Student: The target is the probable nicotinate-nucleotide adenylyltransferase from a candidate division WOR-3 bacterium: MQKIGIFGGAFDPIHIGHVILVQDVWENVELDKILFLVNYKPPHKEVYASFEDRFNMVKLAVEGIEYFEASDFEAVENIVPSYTVNVLERLKGKLKDAKFFLILGADQYQALTSWYNYNRLVEMVNFVVLKRPGWWLNVTNTEKVIFLDERLIDISSTEIRERIRQGKSIKYLVPEKVFHYITERGLYLRV

The starting nanobody, numbered sequentially like the target, is: QVQLVESGGGLVRPGGSLRLSCAASGSIVSDLVVGWYRQAPGKQRELVARILTSGTLFYADSVKGRFTISRDNAKNAVYLQMNSLKPEDTAVYYCNAIDLKRGYDIYWGQGTQVTVSS

Computed backbone of the complex, before any changes:
């Protein structure tokens, strides 16, 4: 049975914090593979780069890391609305004999019971919860939920987009090939 | 090392025009992503216009239709033509370049003052 981590996001853009924290997950949870599941048309969230650009940047960020994979599954399957439970149910139908580990920040985990069809989601996956600045969770690991507090990284896609508009460098906030991609295509120049 | 020198700033009445020049040396301008930024007193620096190596152009909404960015490869320079100037265009204008051939290093000029008197 293959252990597969699911790291979903808009990745607008992907940044070095995403890669570092997910590397920690792979090492500490001993997963076989991690899917960077790029949101196609996330409900209630504005995206600034196209799906194609966001997916291409994730591919560049994980290039050469054999246990990371960029996934366009939401777009290929045209899942709208892309509630996590619906996406994972369809993915599970295609990846038989896989055990799923949904990777979340502590803030997302604290709101998890309000997610669409939460009870079904809990039946399908195990959770990996990453520490966030300002979110303290005084809990113990279980077979269903693993808490990691290996490190704190305070980098956000919002900060990166703002820096681009201001002409500030993002050179070390994103993987080098992602930096080149953003620069060459002029991404995030519009507010 | 890329060096950028801005020129063409000055004092102009509302409705007037100015043309800013950004002369590049140390690299050919067709290898650079070049942008104009501006900063008014007490405000954050903001993008005004950018030209990619492909020739693709970007403009801030506040200047769209009034400003035009262009590149002259023979003179190794980028220009910002500013028409229908308004008092809110008053700022120090900076040229910025990213060298796609040499590590994507970022270079700034020293800036040129544009003042639109109301």
């Amino acid at each position: 049975m293959q252990k597969i981590g699911i790291f979903g996001g808009a990745f607008d853009p992907i940044h070095i914090g995403h890669v570092i924290l997910v590397q920690d997950v792979w090492e500490n949870v001993e997963l076989d593979k991690i899917l960077f599941l790029v949101n196609y048309k996330p409900p209630h969230k504005e995206v600034y780069a196209s799906f194609e650009d966001r997916f291409n940047m994730v591919k560049l960020a994980v290039e050469g890391i054999e246990y990371f994979e960029a996934s366009d599954f939401e777009a290929v399957e045209n899942i709208v609305p892309s509630y996590t439970v619906n996406v994972l149910e369809r993915l599970k139908g295609k990846l038989k004999d896989a055990k799923f580990f949904l990777i979340l920040g502590a803030d997302q985990y604290q709101a998890l019971t309000s997610w669409y069809n939460y009870n079904r989601l809990v039946e399908m996956v195990n959770f990996v919860v990453l520490k966030r600045p300002g979110w303290w969770l005084n809990v113990t690991n279980t077979e269903k939920v693993i808490f990691l507090d290996e490190r704190l990284i305070d980098i956000s896609s919002t900060e990166i987009r703002e820096r681009i508009r201001q002409g500030k460098s993002i050179k070390y906030l994103v993987p080098e090939k992602v930096f080149h991609y953003i620069t060459e295509r002029g991404l995030y120049l519009r507010v | 090392q890329v060096q950028l020198v801005e020129s063409g700033g000055g004092l102009v009445r509302p409705g007037g025009s100015l043309r800013l020049s950004c002369a590049a040396s140390g690299s050919i301008v067709s290898d650079l992503v070049v942008g104009w930024y501006r900063q008014a007193p007490g405000k954050q620096r903001e993008l005004v216009a950018r030209i990619l190596t492909s020739g693709t152009l970007f403009y801030a909404d506040s200047v769209k239709g009034r400003f035009t960015i262009s590149r002259d490869n023979a003179k190794n320079a980028v220009y910002l033509q500013m028409n229908s100037l308004k008092p809110e265009d008053t700022a120090v204008y900076y040229c910025n370049a990213i060298d796609l051939k040499r590590g994507y290093d970022i270079y700034w000029g020293q800036g040129t003052q544009v003042t639109v008197s109301s």

All structures and outcomes here are computed predictions, not measurements.

True or false: I106K makes the nanobody a weaker binder.

Tutor: True, it is predicted to be much weaker. I106, in the binder's CDR3 loop, rests against target S169; with lysine, no reliable binding pose emerges. A positive charge may be unwelcome near target K168 and K171.

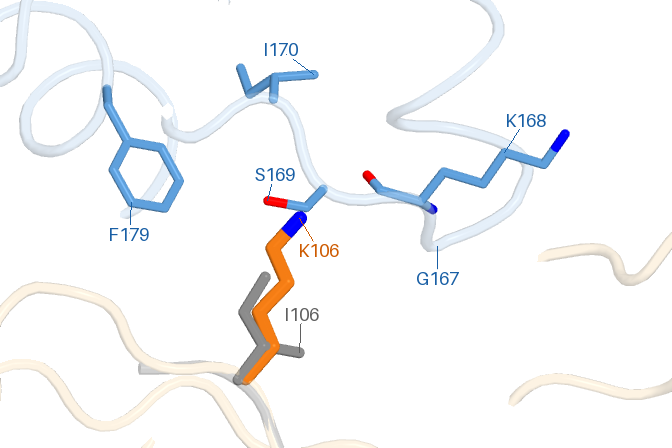
I106K overlaid on the earlier pose near target K168 and S169, with the old side chain gray, the new orange and target residues blue. These views use one predicted model apiece and draw its polar contacts as dashes; a bond that most other predictions lack is treated as absent in the text.

Student: Would you keep the F58Y variant or drop it?

Tutor: Drop it; predicted binding suffers. F58 in CDR2 lies against target G186 and L189, while the tyrosine variant cannot be placed with confidence. The added hydroxyl may suit this nonpolar contact poorly.

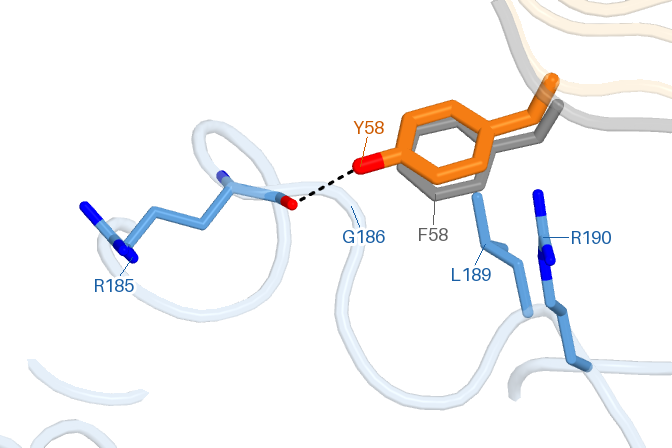
F58Y beside target G186 and L189.

Student: Can you tell me whether Y104N with D105Y weakens binding?

Tutor: It is predicted to be about equivalent, so the starting design remains the incumbent. Y104 touches target F179, H180, T183 and E184, hydrogen bonding to E184. Asparagine keeps the first two and bonds to H180 instead. Y105 replaces a salt bridge to target K171 with packing. New contacts elsewhere, including a salt bridge from binder D61 to target R190, may compensate.

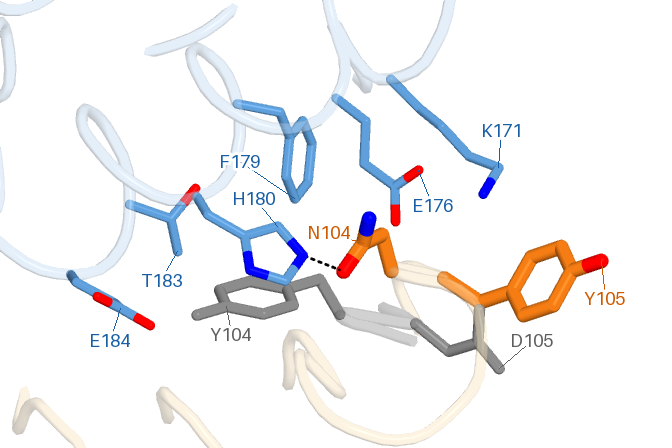
Y104N and D105Y near target K171, F179 and H180.

Student: Does binding survive D105W intact?

Tutor: No, modelled binding weakens, and the pose becomes uncertain. Tryptophan cannot reproduce aspartate's charge pairing with target K171, which plausibly contributes.

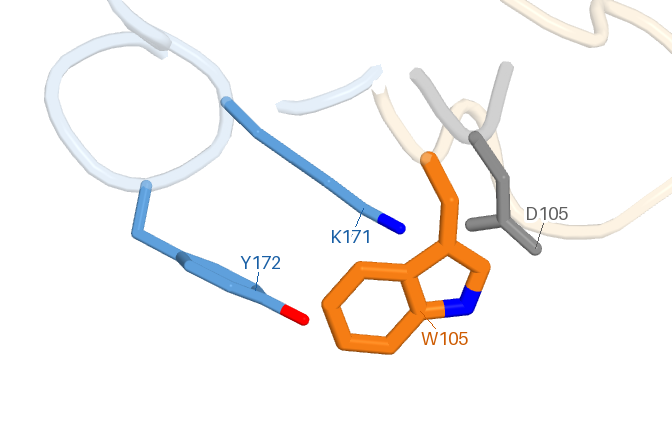
D105W beside target K171 and Y172.

Student: Would I98V, G103M and Y104W together compromise the binder's hold?

Tutor: Yes, severely, in the prediction. In the incumbent, I98 meets target T183, G103 grazes target K171, and Y104 lies along the target helix. The variant has no dependable pose, and no single change can be blamed.

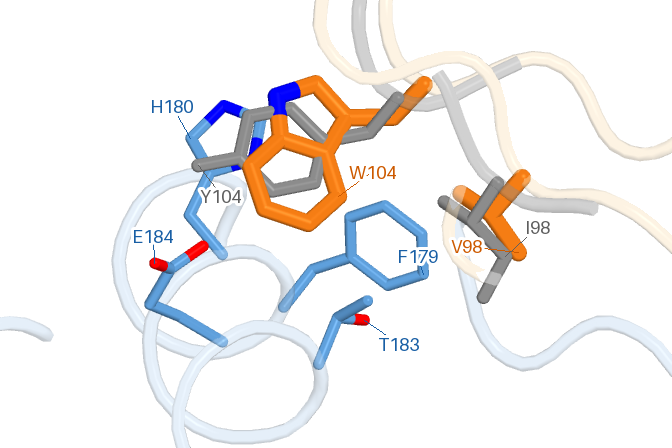
Y104W and I98V near target F179, H180 and T183.

Student: Identify the impact of G103N, Y104W and I106M on binding strength.

Tutor: Predicted strength increases, making this the incumbent. N103 gains a backbone hydrogen bond with target K171. W104 shifts from target T183 and E184 toward K171 and E176, retaining F179 and H180. The flexible, uncharged M106 spreads across target G167, K168 and S169. Binder Y37 also gains a hydrogen bond to the backbone of target I164, while binder L47 loses its own to target R165. This comparison cannot apportion the credit.

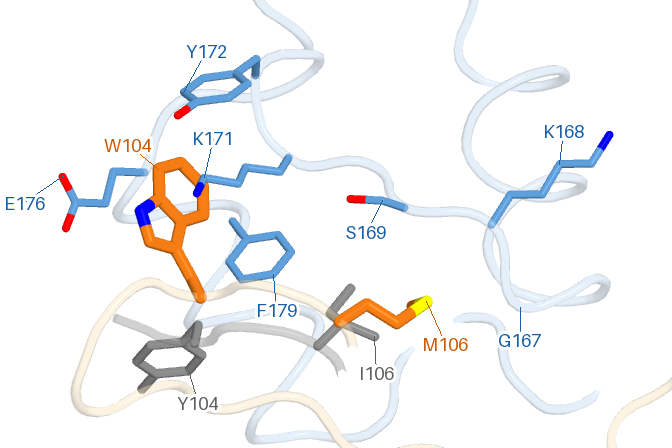
Y104W and I106M near target K168, S169, K171 and F179.

Student: True or false: reverting with W104Y weakens binding.

Tutor: False, predicted binding strengthens. Tyrosine regains target T183 and the hydrogen bond to E184. The binder's L47 backbone bond returns, and its D61 pairs with target R190. These polar contacts may outweigh some lost packing. The new incumbent carries just G103N and I106M.

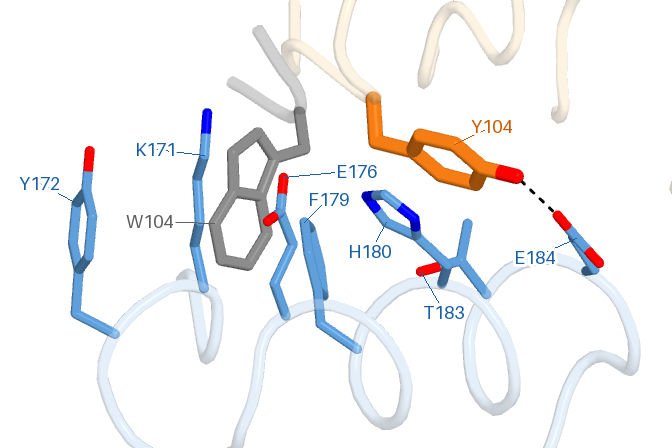
W104Y beside target F179, H180, T183 and E184.

Student: Would you keep or drop a variant with L52F and Y104W?

Tutor: Drop it; computed binding suffers. Binder position 52 trades target R185 for T183 and E184, keeping G186. Tryptophan again turns toward target E176, and the binder's Y37 and L47 hydrogen bonds disappear. Tryptophan already trails tyrosine in this background, so phenylalanine's share is unclear.

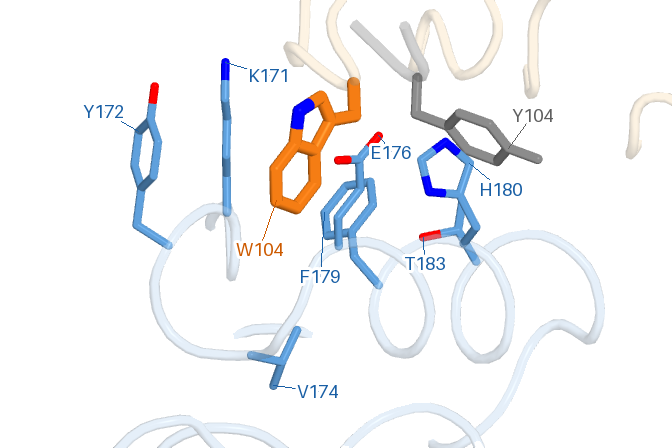
Y104W beside target K171, E176 and F179.

Student: I wonder whether L100E with Y104I makes a weaker binder.

Tutor: Yes, a far weaker one is predicted, with no trustworthy pose. Binder L100 leans on target E184, so glutamate there could be repelled, while isoleucine lacks tyrosine's ring and hydroxyl. Either could matter.

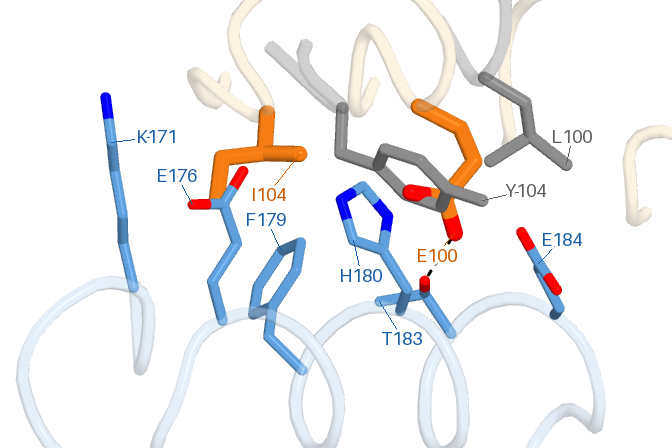
Y104I and L100E near target H180, T183 and E184.

Student: Does binding survive Y104S intact?

Tutor: Yes, essentially intact in the model, and the incumbent stays. Serine gives up the bond to target E184 but forms one to H180 and touches K171 and F179. Binder L100 now reaches target F179 and H180, perhaps covering for the missing ring.

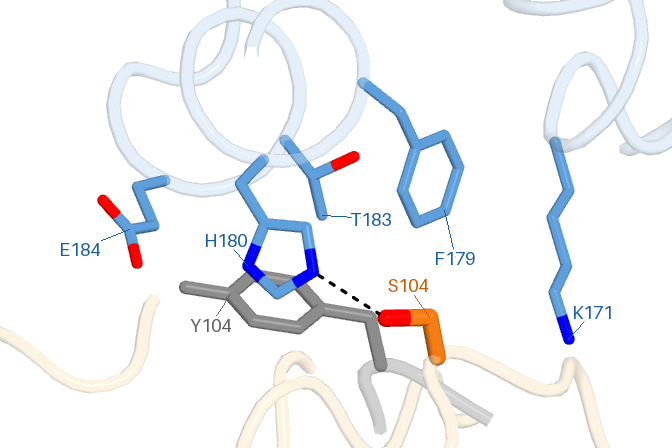
Y104S beside target K171, F179 and H180.

Student: Would F58W, Y104Q and D105S compromise the hold?

Tutor: Yes, it is expected to loosen. W58 exchanges target G186 for R190, Q104 meets only target K171 and F179, and S105 forfeits the salt bridge. Binder Q44 and L47 also lose hydrogen bonds, leaving several possible causes.

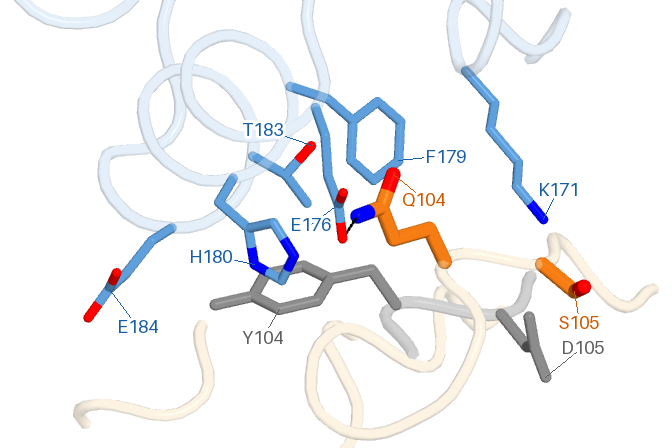
Y104Q and D105S near target K171 and F179.

Student: What is the impact of I98T on binding strength?

Tutor: Predicted strength falls sharply. Threonine still touches target T183, though the binder's Y37 hydrogen bond and D61 salt bridge vanish. The site may need a larger, nonpolar side chain, but the local contacts don't explain so large a drop.

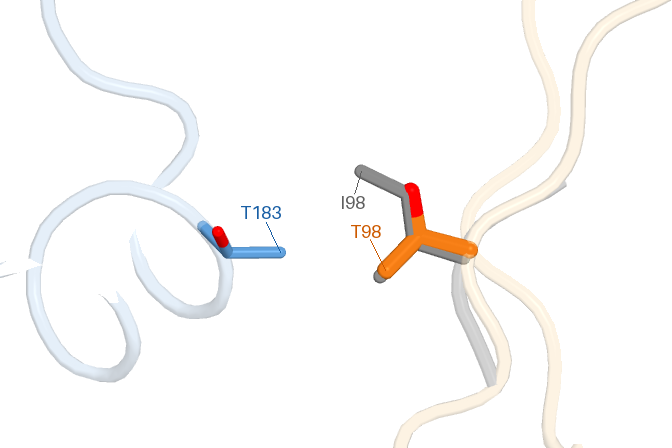
I98T beside target T183.

Student: True or false: V33I weakens binding.

Tutor: False; predicted binding barely shifts, so the incumbent stands. In CDR1, the longer isoleucine turns a glancing contact with target T183 into packing, while binder D61 loses its salt bridge. The effects may cancel.

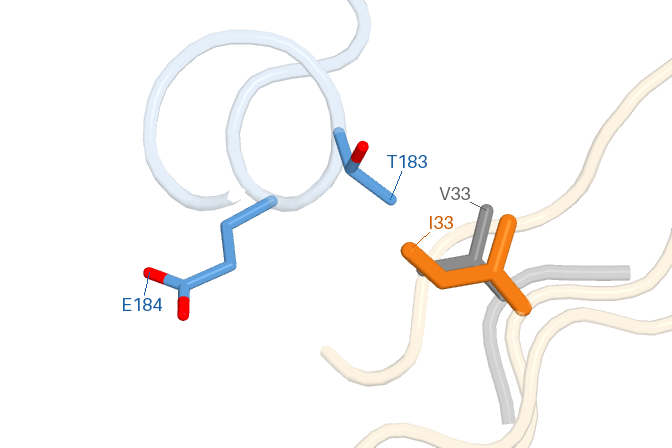
V33I beside target T183 and E184.

Student: Would you keep or drop L100T with Y104W?

Tutor: Keep it as the incumbent; predicted binding improves. T100 gives up leucine's contact with target E184 and only brushes T183. W104 now covers target F179, H180, T183 and E184, as tyrosine does, though without the hydrogen bond. The earlier incumbent with W104 differs only by having L100, so threonine helps in this setting, perhaps by making room for the larger ring.

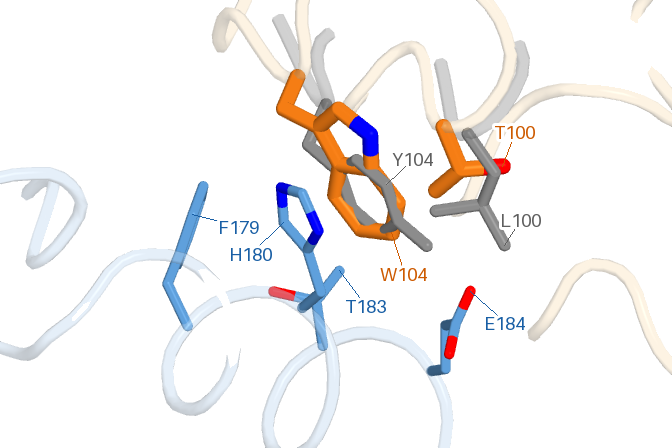
Y104W and L100T near target F179, H180, T183 and E184.

Student: Can you tell me if F58L with D105G makes a weaker binder?

Tutor: Yes, weaker by prediction. Leucine preserves the contacts with target G186 and L189, whereas glycine loses target K171. The missing salt bridge is a plausible cause, though a floppier loop or the lost aromatic ring could contribute.

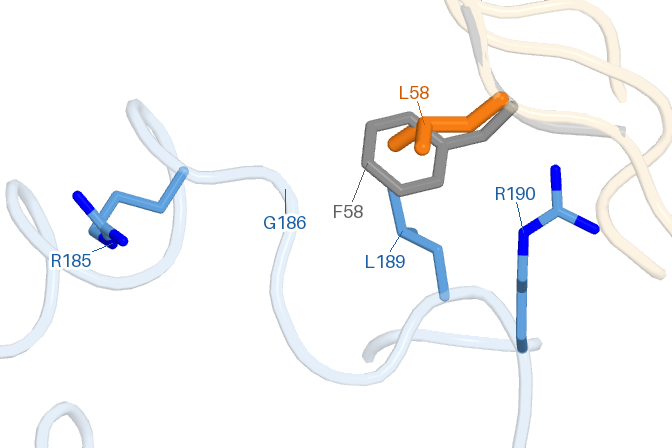
F58L beside target G186 and L189.

Student: Does binding survive V34M intact?

Tutor: Yes, computed binding is about the same, and the change is not carried forward. Neither side chain makes lasting contact with the target, which probably explains it.

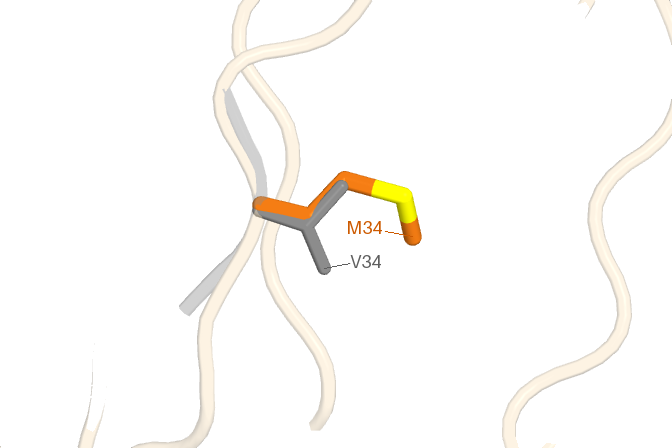
V34M, with no target residue close enough to draw.

Student: Would L52T with D105H compromise the hold?

Tutor: Yes, the modelled hold weakens. T52 leaves target R185 and G186 and only skims E184, while H105 hardly reaches target K171. Binder R50 gains a hydrogen bond to the backbone of target T183, apparently too little to offset the lost packing, salt bridge and binder Y37 bond.

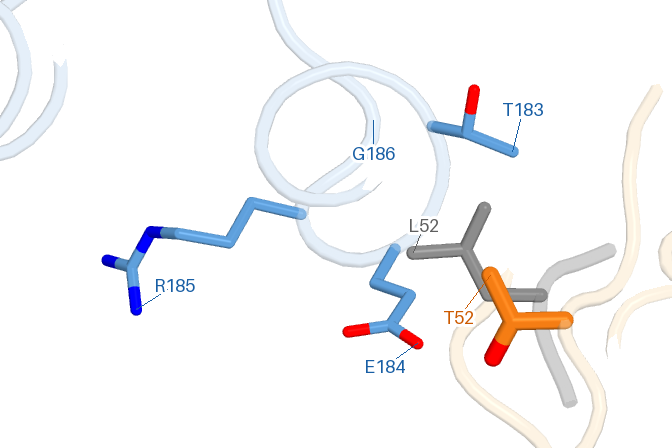
L52T beside target E184, R185 and G186.

Student: Which design comes out best overall?

Tutor: The incumbent with L100T, G103N, Y104W and I106M has a confidently modelled interface and is predicted to bind far better than the start: QVQLVESGGGLVRPGGSLRLSCAASGSIVSDLVVGWYRQAPGKQRELVARILTSGTLFYADSVKGRFTISRDNAKNAVYLQMNSLKPEDTAVYYCNAIDTKRNWDMYWGQGTQVTVSS

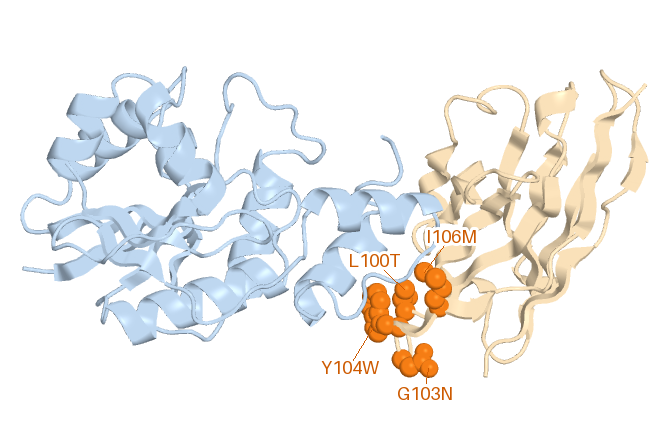
The final complex, with the target pale blue, the binder pale orange and side chains that differ from the start as orange spheres.

Student: What does this target want from a binder?

Tutor: The predictions favor a shared grip by framework and loops. Binder Y37, Q44, R45 and L47 hydrogen bond to target I164 through Q166, although no variant tests them. In CDR2, nonpolar L52 and F58 cover target R185, G186 and L189.

In CDR3, the predictions favor isoleucine at 98 against target T183, aspartate at 105 opposite target K171, and N103 together with flexible, uncharged M106. Binder position 104 is more tolerant: tyrosine and serine fare similarly against the target helix, while tryptophan does best with the smaller T100 nearby.

They disfavor lysine at 106, threonine at 98, tyrosine at 58 and tryptophan at 105. An acidic residue at 100, facing target E184, is also suspect, though it appears only alongside another change.